# Editing a nanobody against phosphopantetheine adenylyltransferase

An arginine stands on a loop of the target, phosphopantetheine adenylyltransferase, in a site where charged side chains mingle with hydrophobic patches on helices. The binder was a 120-residue nanobody, and each step edited the running best. All structures and binding effects described here were computed, not measured.

Target sequence: MKHLAIYPGSFDPLTKGHLDILQRSLGLFDKVIIAIAVNSNKSTLFSIEERLGFIREVTKGMKGLEIDTFQGLTVDYCNKVGANSIIRGLRAVTDFDYEYAISLMNKKLAPNVETVFLMSSGEYSFISSTIVKEVARHGRDVSNQVPEIVSKALLKKLSQ

Starting nanobody: QVQLQESGGGLVQAGGSLRLSCAASGSGFYIKDAGWYRQAPGKQRELVAHSISGVITNYADSVKGRFTISRDNAKNTVYLQMNSLKPEDTAVYYCNALILFDSGTEEDYWGQGTQVTVSS

Predicted complex (target, then binder):
Amino acid sequence: MKHLAIYPGSFDPLTKGHLDILQRSLGLFDKVIIAIAVNSNKSTLFSIEERLGFIREVTKGMKGLEIDTFQGLTVDYCNKVGANSIIRGLRAVTDFDYEYAISLMNKKLAPNVETVFLMSSGEYSFISSTIVKEVARHGRDVSNQVPEIVSKALLKKLSQ
Amino acid sequence: QVQLQESGGGLVQAGGSLRLSCAASGSGFYIKDAGWYRQAPGKQRELVAHSISGVITNYADSVKGRFTISRDNAKNTVYLQMNSLKPEDTAVYYCNALILFDSGTEEDYWGQGTQVTVSS
């Protein structure tokens, strides 16, 4: 039995918290697709191509990984690619109530797809994409929270 | 669709208190992270208070001990209690929220702002 999981997100930007979850999930599944969920109704800080570029760079040499984008429901994407699992990270216990509710809806929509929760490691549980963007907007270094390529891109885009 | 609307701003004397509210309208979502920012005339927007997952809070040094962020998830509302107000707190205050939708996507939203003026 092959276990293919989807790790979906906006990744705007990719953080060290996202990377931590991805790396740990590669130890649990035969293949993981890290997939950018595209919302055409909302502008993002980074373009799809920029975000794909960040992911490609920081995941060089990782085995069992694919990178993709999708629109619409994650469970429909899972069915399209034959994935049986959705990976979600949890930063705190209070995230569980919301994530559990979403997982129940996804199971109703696609009964063959399970949601797997991975708890953030303590060192990454305090990462917020919103705070990272605002710190970078003030020209401050965020390389403790995001990969170096992302940190440089944030400063170039926001601190002007 | 989600809209954030701030309220509770106004004019207050130094040493006074105000409570700002930020109501998220719409359905099919959860407030995951939330924050308050402010911008005084001629200055950059700055973080005032931020709450990660409703439990981890960060405050600007200038407001620590005086301001408290909180939320009421049943009402989809975020609050900023501002005590011991100083003229230096005068600014437009903006609400921010990271919204988690039933689809599993997350997006940042910003309100339009509410004016707080602290007279000496």

Residues are numbered sequentially along each chain, not by an antibody convention. The arginine, target R91, began in a salt bridge with binder D33 of CDR1. CDR2 lay against target F126, while CDR3 reached from target Y98 and I102 to K42 and K133.

## Step 1: T105S/E107D

The T105S/E107D variant was predicted to bind the target more strongly than the starting design. Both edits trimmed CDR3 side chains. Binder S105 still rested on target A37, and D107 stayed against target K42 while adding a hydrogen bond to N39, despite approaching the acidic D12. Binder E106 lost its salt bridge to target R88 but also its unfavorable proximity to E99. The shorter residues may have seated the loop better, and both were carried forward.

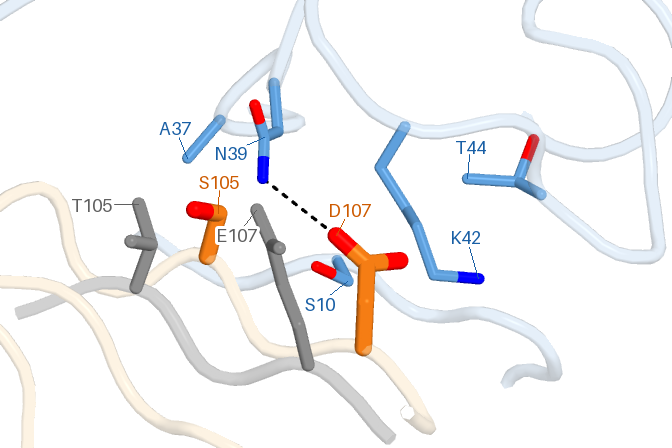
T105S/E107D near target S10, A37, N39 and K42, with old side chains in gray, new ones in orange and target residues in blue. Each close-up shows one of several predicted models, with close polar atoms joined by dashes; only those that persist from model to model count as bonds in the text.

## Step 2: S53Q/L98V

Predicted binding after S53Q/L98V deteriorated sharply. In CDR2, S53 had hydrogen-bonded to target R91 and D95, with a backbone bond to T94. Glutamine retained only the D95 bond, suggesting that it was too long for this polar niche. In CDR3, V98 merely grazed target S129 and T130, as leucine had. Neither edit was kept.

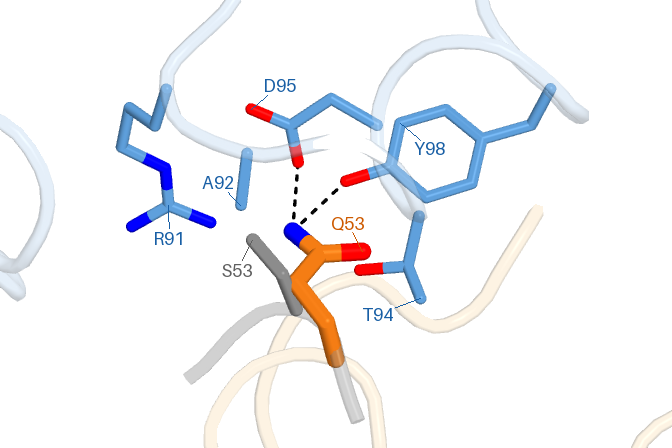
S53Q beside target R91, T94 and D95.

## Step 3: G28I/L98E

Following G28I/L98E, the modelled complex showed impaired binding. Position 28 in CDR1 made no lasting target contact with either residue. Binder E98 gained a hydrogen bond to target S129, but binder D108 lost its hydrogen bond and packing with T130. The new bond may have come at a neighbor's expense, and the pair was dropped.

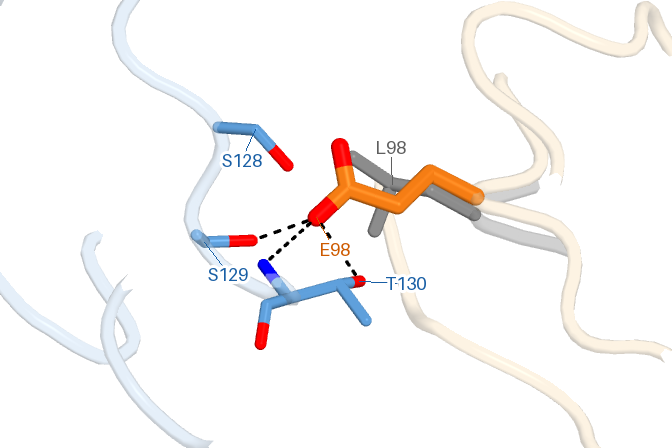
L98E beside target S128, S129 and T130.

## Step 4: N96D/L98F

For N96D/L98F, the takeaway was that predicted binding held roughly steady. Both CDR3 positions remained marginal: D96 only brushed target T130, and F98 only brushed S10, S129 and T130. Neither the charge nor the ring found a firm partner, and the running best stayed in place.

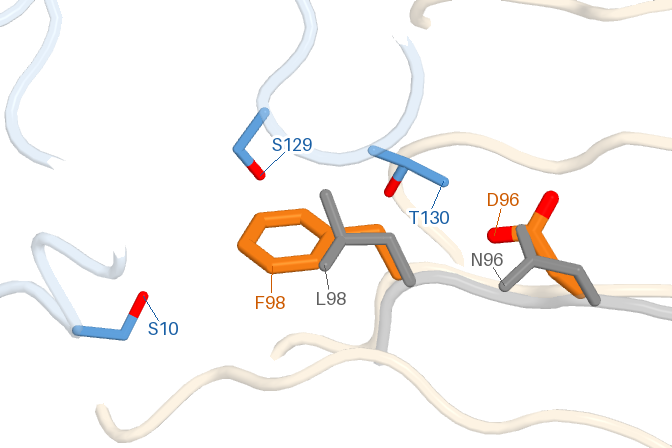
N96D/L98F near target S10, S129 and T130.

## Step 5: D33F/N96S

Engineered into the running best, D33F/N96S greatly loosened predicted binding. No reliable pose emerged, so the new contacts could not be read. Phenylalanine cannot reproduce the salt bridge from binder D33 to target R91, a likelier cause than the change at N96, which had scarcely reached target T130. The variant was discarded.

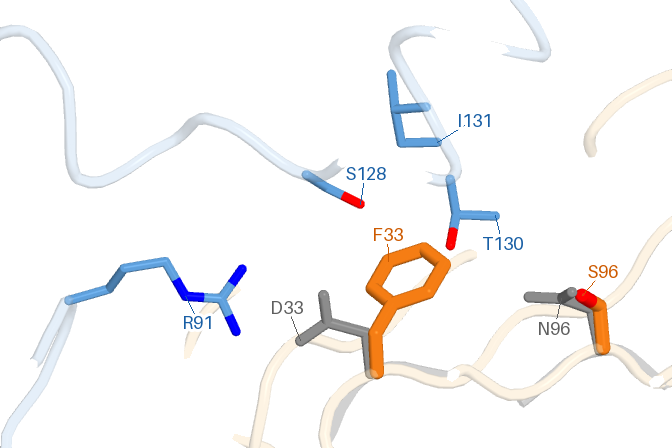
D33F/N96S laid onto the earlier design's pose, near target R91, T130 and I131.

## Step 6: L100M/D108Y

The L100M/D108Y variant was predicted to bind far less strongly than the running best, and could not be placed with confidence. In CDR3, L100 had nestled against target Y98 and I102. D108 had formed a salt bridge with target K133, a hydrogen bond with T130 and a backbone bond with K42. Methionine preserves hydrophobicity whereas tyrosine removes the charge, making D108Y the more suspect edit. Both were set aside.

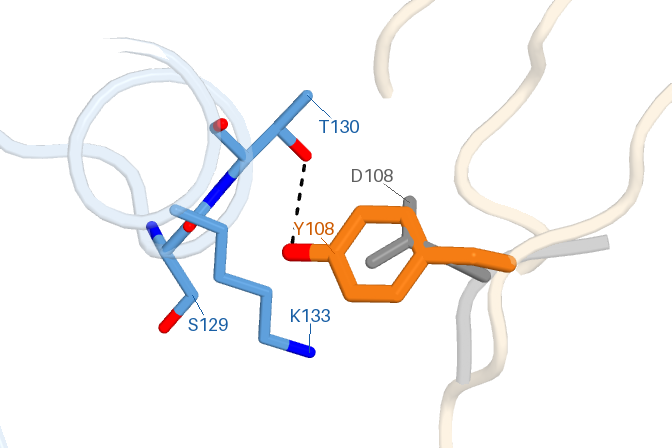
D108Y beside target S129, T130 and K133.

## Step 7: L100Y/S103H

Computed binding after L100Y/S103H deteriorated. Binder Y100 hydrogen-bonded to target R88 and E99 and still touched I102, but left Y98. Further along CDR3, H103 kept the backbone bond to target T74 and added packing on L73. The added contacts may not have repaid the loss of leucine's hydrophobic fit, and neither edit was retained.

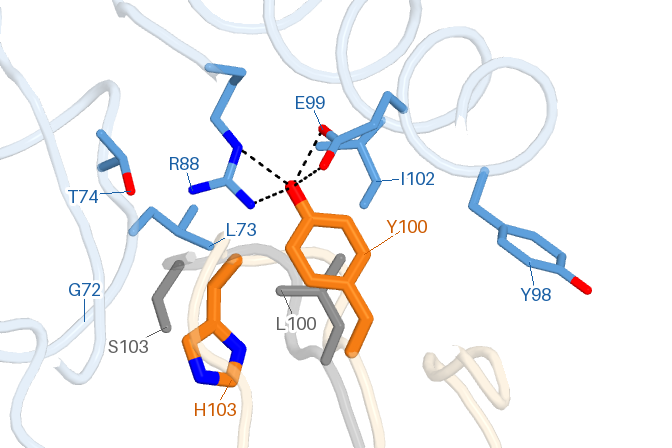
L100Y/S103H among target L73, T74, R88, Y98, E99 and I102.

## Step 8: D102I/D108N

Following D102I/D108N, the complex showed impaired binding in the prediction. Binder I102 settled against target M105, where the CDR3 aspartate had made only glancing contacts nearby. Binder N108 hydrogen-bonded to target S129 and T130 but, being neutral, gave up the K133 salt bridge. That loss plausibly outweighed the new packing, and the running best was unchanged.

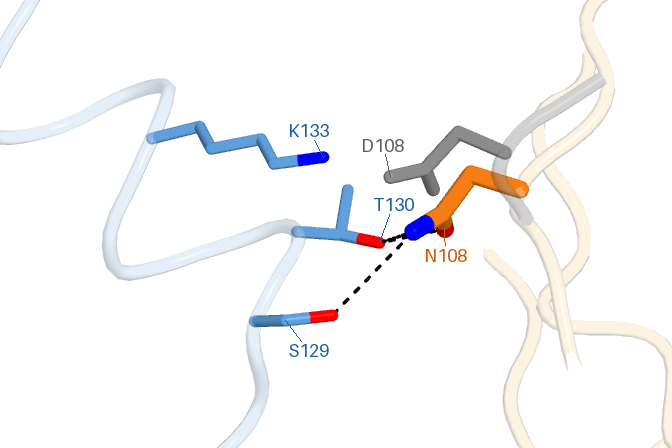
D108N beside target S129, T130 and K133.

## Step 9: N96S/D108S

The takeaway for N96S/D108S was a steep fall in predicted binding. Binder S96 stayed on the fringe of target T130. S108 preserved the bonds to target K42 and T130, but lost the packing on T130 and the K133 salt bridge. Hydrogen bonding alone seemed a poor substitute for the carboxylate, and the pair was rejected.

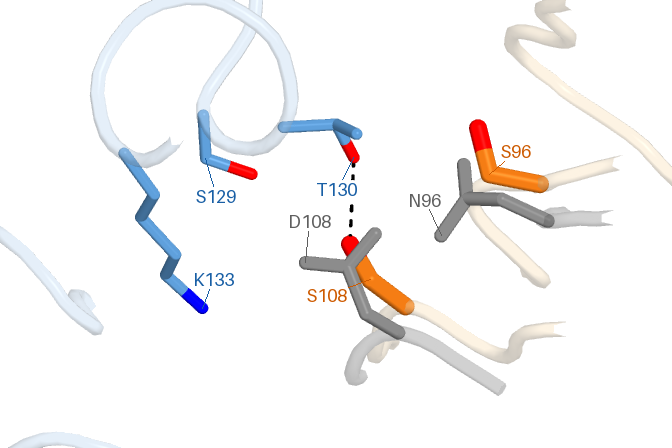
N96S/D108S near target S129, T130 and K133.

## Step 10: N58I/F101L

Introduced into the running best, N58I/F101L tightened predicted binding. In CDR2, N58 had lacked a stable contact, whereas isoleucine packed against target I131. In CDR3, L101 only skimmed target N39 and I102, like the phenylalanine before it. Binder V55 also gained contact with target F126. Better hydrophobic coverage was a reasonable explanation, though the edits were not tested separately. Both joined the running best.

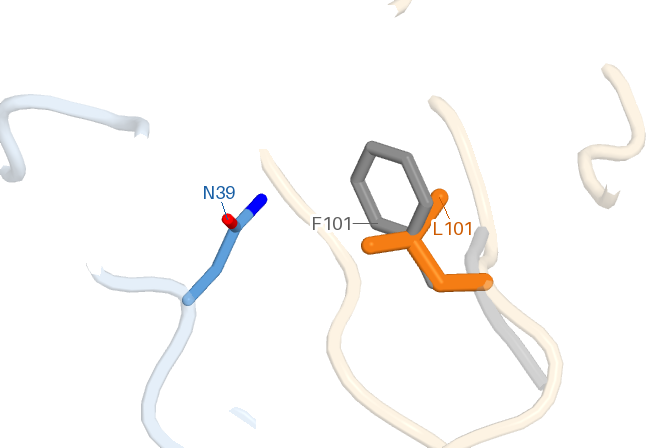
F101L near target N39.

## Step 11: D33R/L100N/S103P

The D33R/L100N/S103P variant was expected to bind much less strongly than the running best, and yielded no trustworthy pose. Any of these edits could have hurt. Binder R33 would set a positive charge against target R91, N100 would bring a polar group to target Y98 and I102, and P103 could disturb the backbone that bonded to target T74. None was kept.

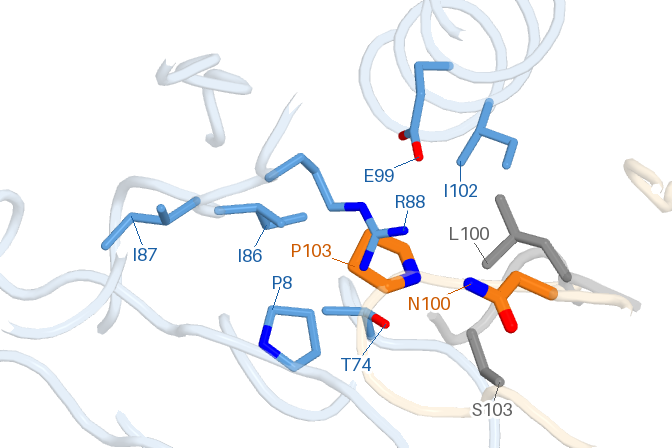
L100N/S103P laid onto the earlier design's pose, near target T74, R88, E99 and I102.

## Step 12: L100F/S105R/D108Y

Modelled binding after L100F/S105R/D108Y deteriorated severely. Binder F100 touched target Y98 and E99 but no longer I102, and R105 stayed on target A37 while losing serine's hydrogen bond to S10. Y108 packed against target S129 and T130 and hydrogen-bonded to S129, without replacing the K133 salt bridge. Each bulkier residue surrendered a contact, so the cost may have been shared. The variant was dropped.

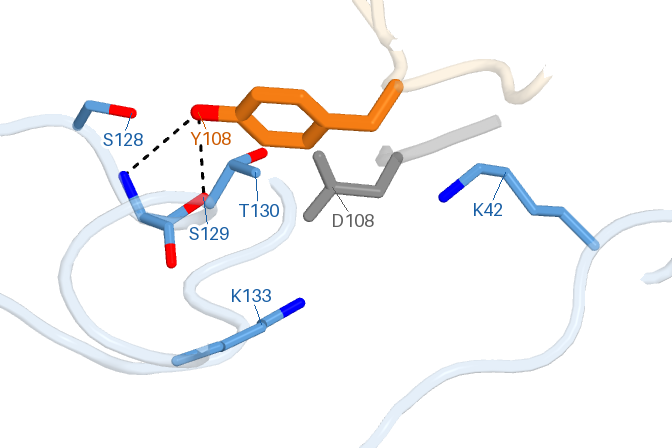
D108Y among target K42, S129, T130 and K133.

## Step 13: S53Q/N96Q/Y109Q

Following S53Q/N96Q/Y109Q, the predicted complex showed badly impaired binding. Binder Q53 leaned on target T94 with none of serine's hydrogen bonds. In CDR3, Q109 lost both tyrosine's bond to target N39 and its packing on K42. Q96 did gain a hydrogen bond to target T130, apparently too little to compensate. The running best stood.

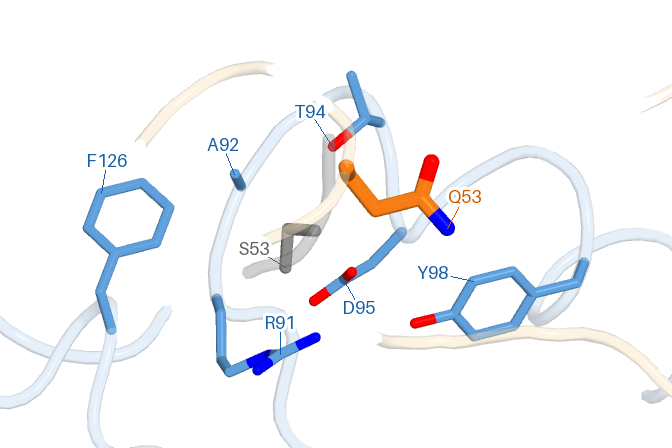
S53Q beside target R91, T94, D95 and F126.

## Step 14: L98D/D102L/E106D

For L98D/D102L/E106D, the takeaway was that predicted binding improved. Binder L102 packed against target I102 and M105, a nonpolar surface better suited to leucine than to aspartate. D106 kept its backbone bond to target S10 and added a hydrogen bond to that residue's backbone. Binder D98 hardly touched target S129, while nearby N96 engaged T130. The hydrophobic gain echoed step 8, this time with binder D108 intact, although no edit could claim sole credit. All three were carried forward.

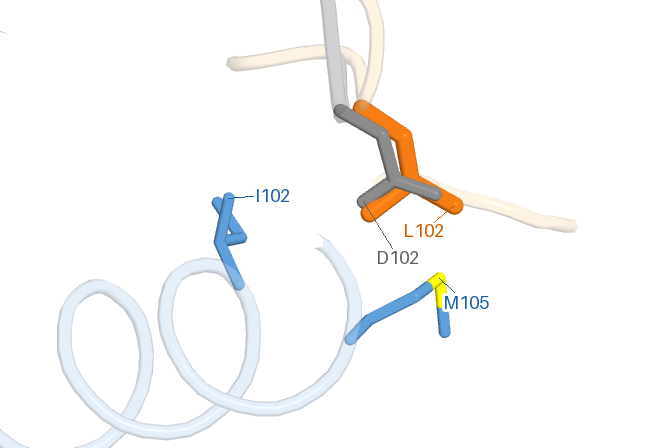
D102L beside target I102 and M105.

## Step 15: I31V/D33Y

Built into the running best, I31V/D33Y loosened predicted binding by a wide margin. In CDR1, V31 remained at the edge of target Y98. Y33 hydrogen-bonded to target R91 and lay against it, but the salt bridge was gone, as was binder S53's bond to target D95. Contact with the arginine appeared insufficient without the opposite charge. Neither edit was kept.

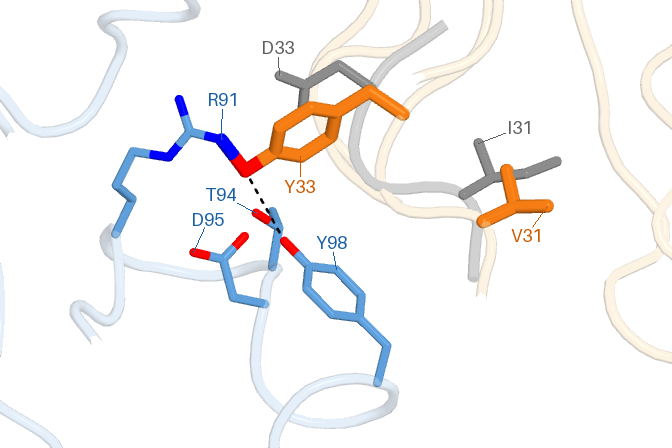
I31V/D33Y near target R91, T94, D95 and Y98.

## The final design

The best design overall came from step 14 and carried N58I/L98D/F101L/D102L/T105S/E106D/E107D. It had a confidently modelled interface and was predicted to bind far more strongly than the starting nanobody.

Final nanobody: QVQLQESGGGLVQAGGSLRLSCAASGSGFYIKDAGWYRQAPGKQRELVAHSISGVITIYADSVKGRFTISRDNAKNTVYLQMNSLKPEDTAVYYCNADILLLSGSDDDYWGQGTQVTVSS

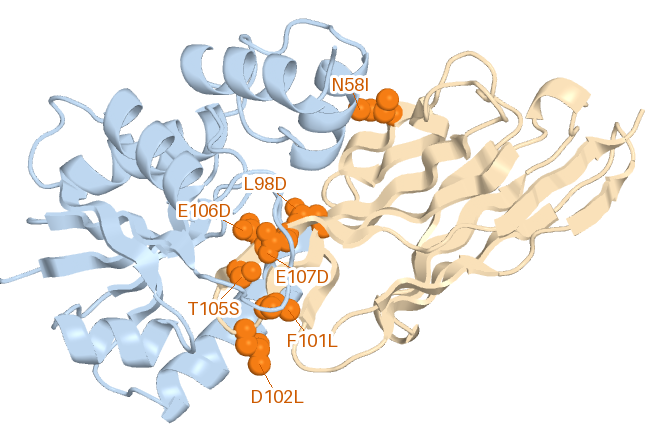
The final complex, with the target in pale blue, the binder in pale orange and the side chains that differ from the start as orange spheres.

## What this target wants from a binder

The predictions favored aspartates at binder positions 33 and 108, facing target R91 and K133. Every variant replacing either fared worse, though always with other edits present. They also favored a small polar serine at binder position 53, beside target T94 and D95, and leucines at binder positions 100 and 102, covering target Y98, I102 and M105.

Short polar or acidic residues at binder positions 105 to 107 suited the target's S10 and K42 region, with binder Y109 against K42. Hydrophobic CDR2 residues covered target F126 and I131, and I58 arrived in a favorable pair. Binder framework residues Y37, R45 and W110 remained against target E134, while binder position 98 showed no clear preference.

The predictions argued against neutralizing or reversing the anchoring aspartates, lengthening binder S53 to glutamine, and placing aromatic or polar residues at binder position 100. New hydrogen bonds seldom appeared to repay a lost salt bridge or a lost hydrophobic fit.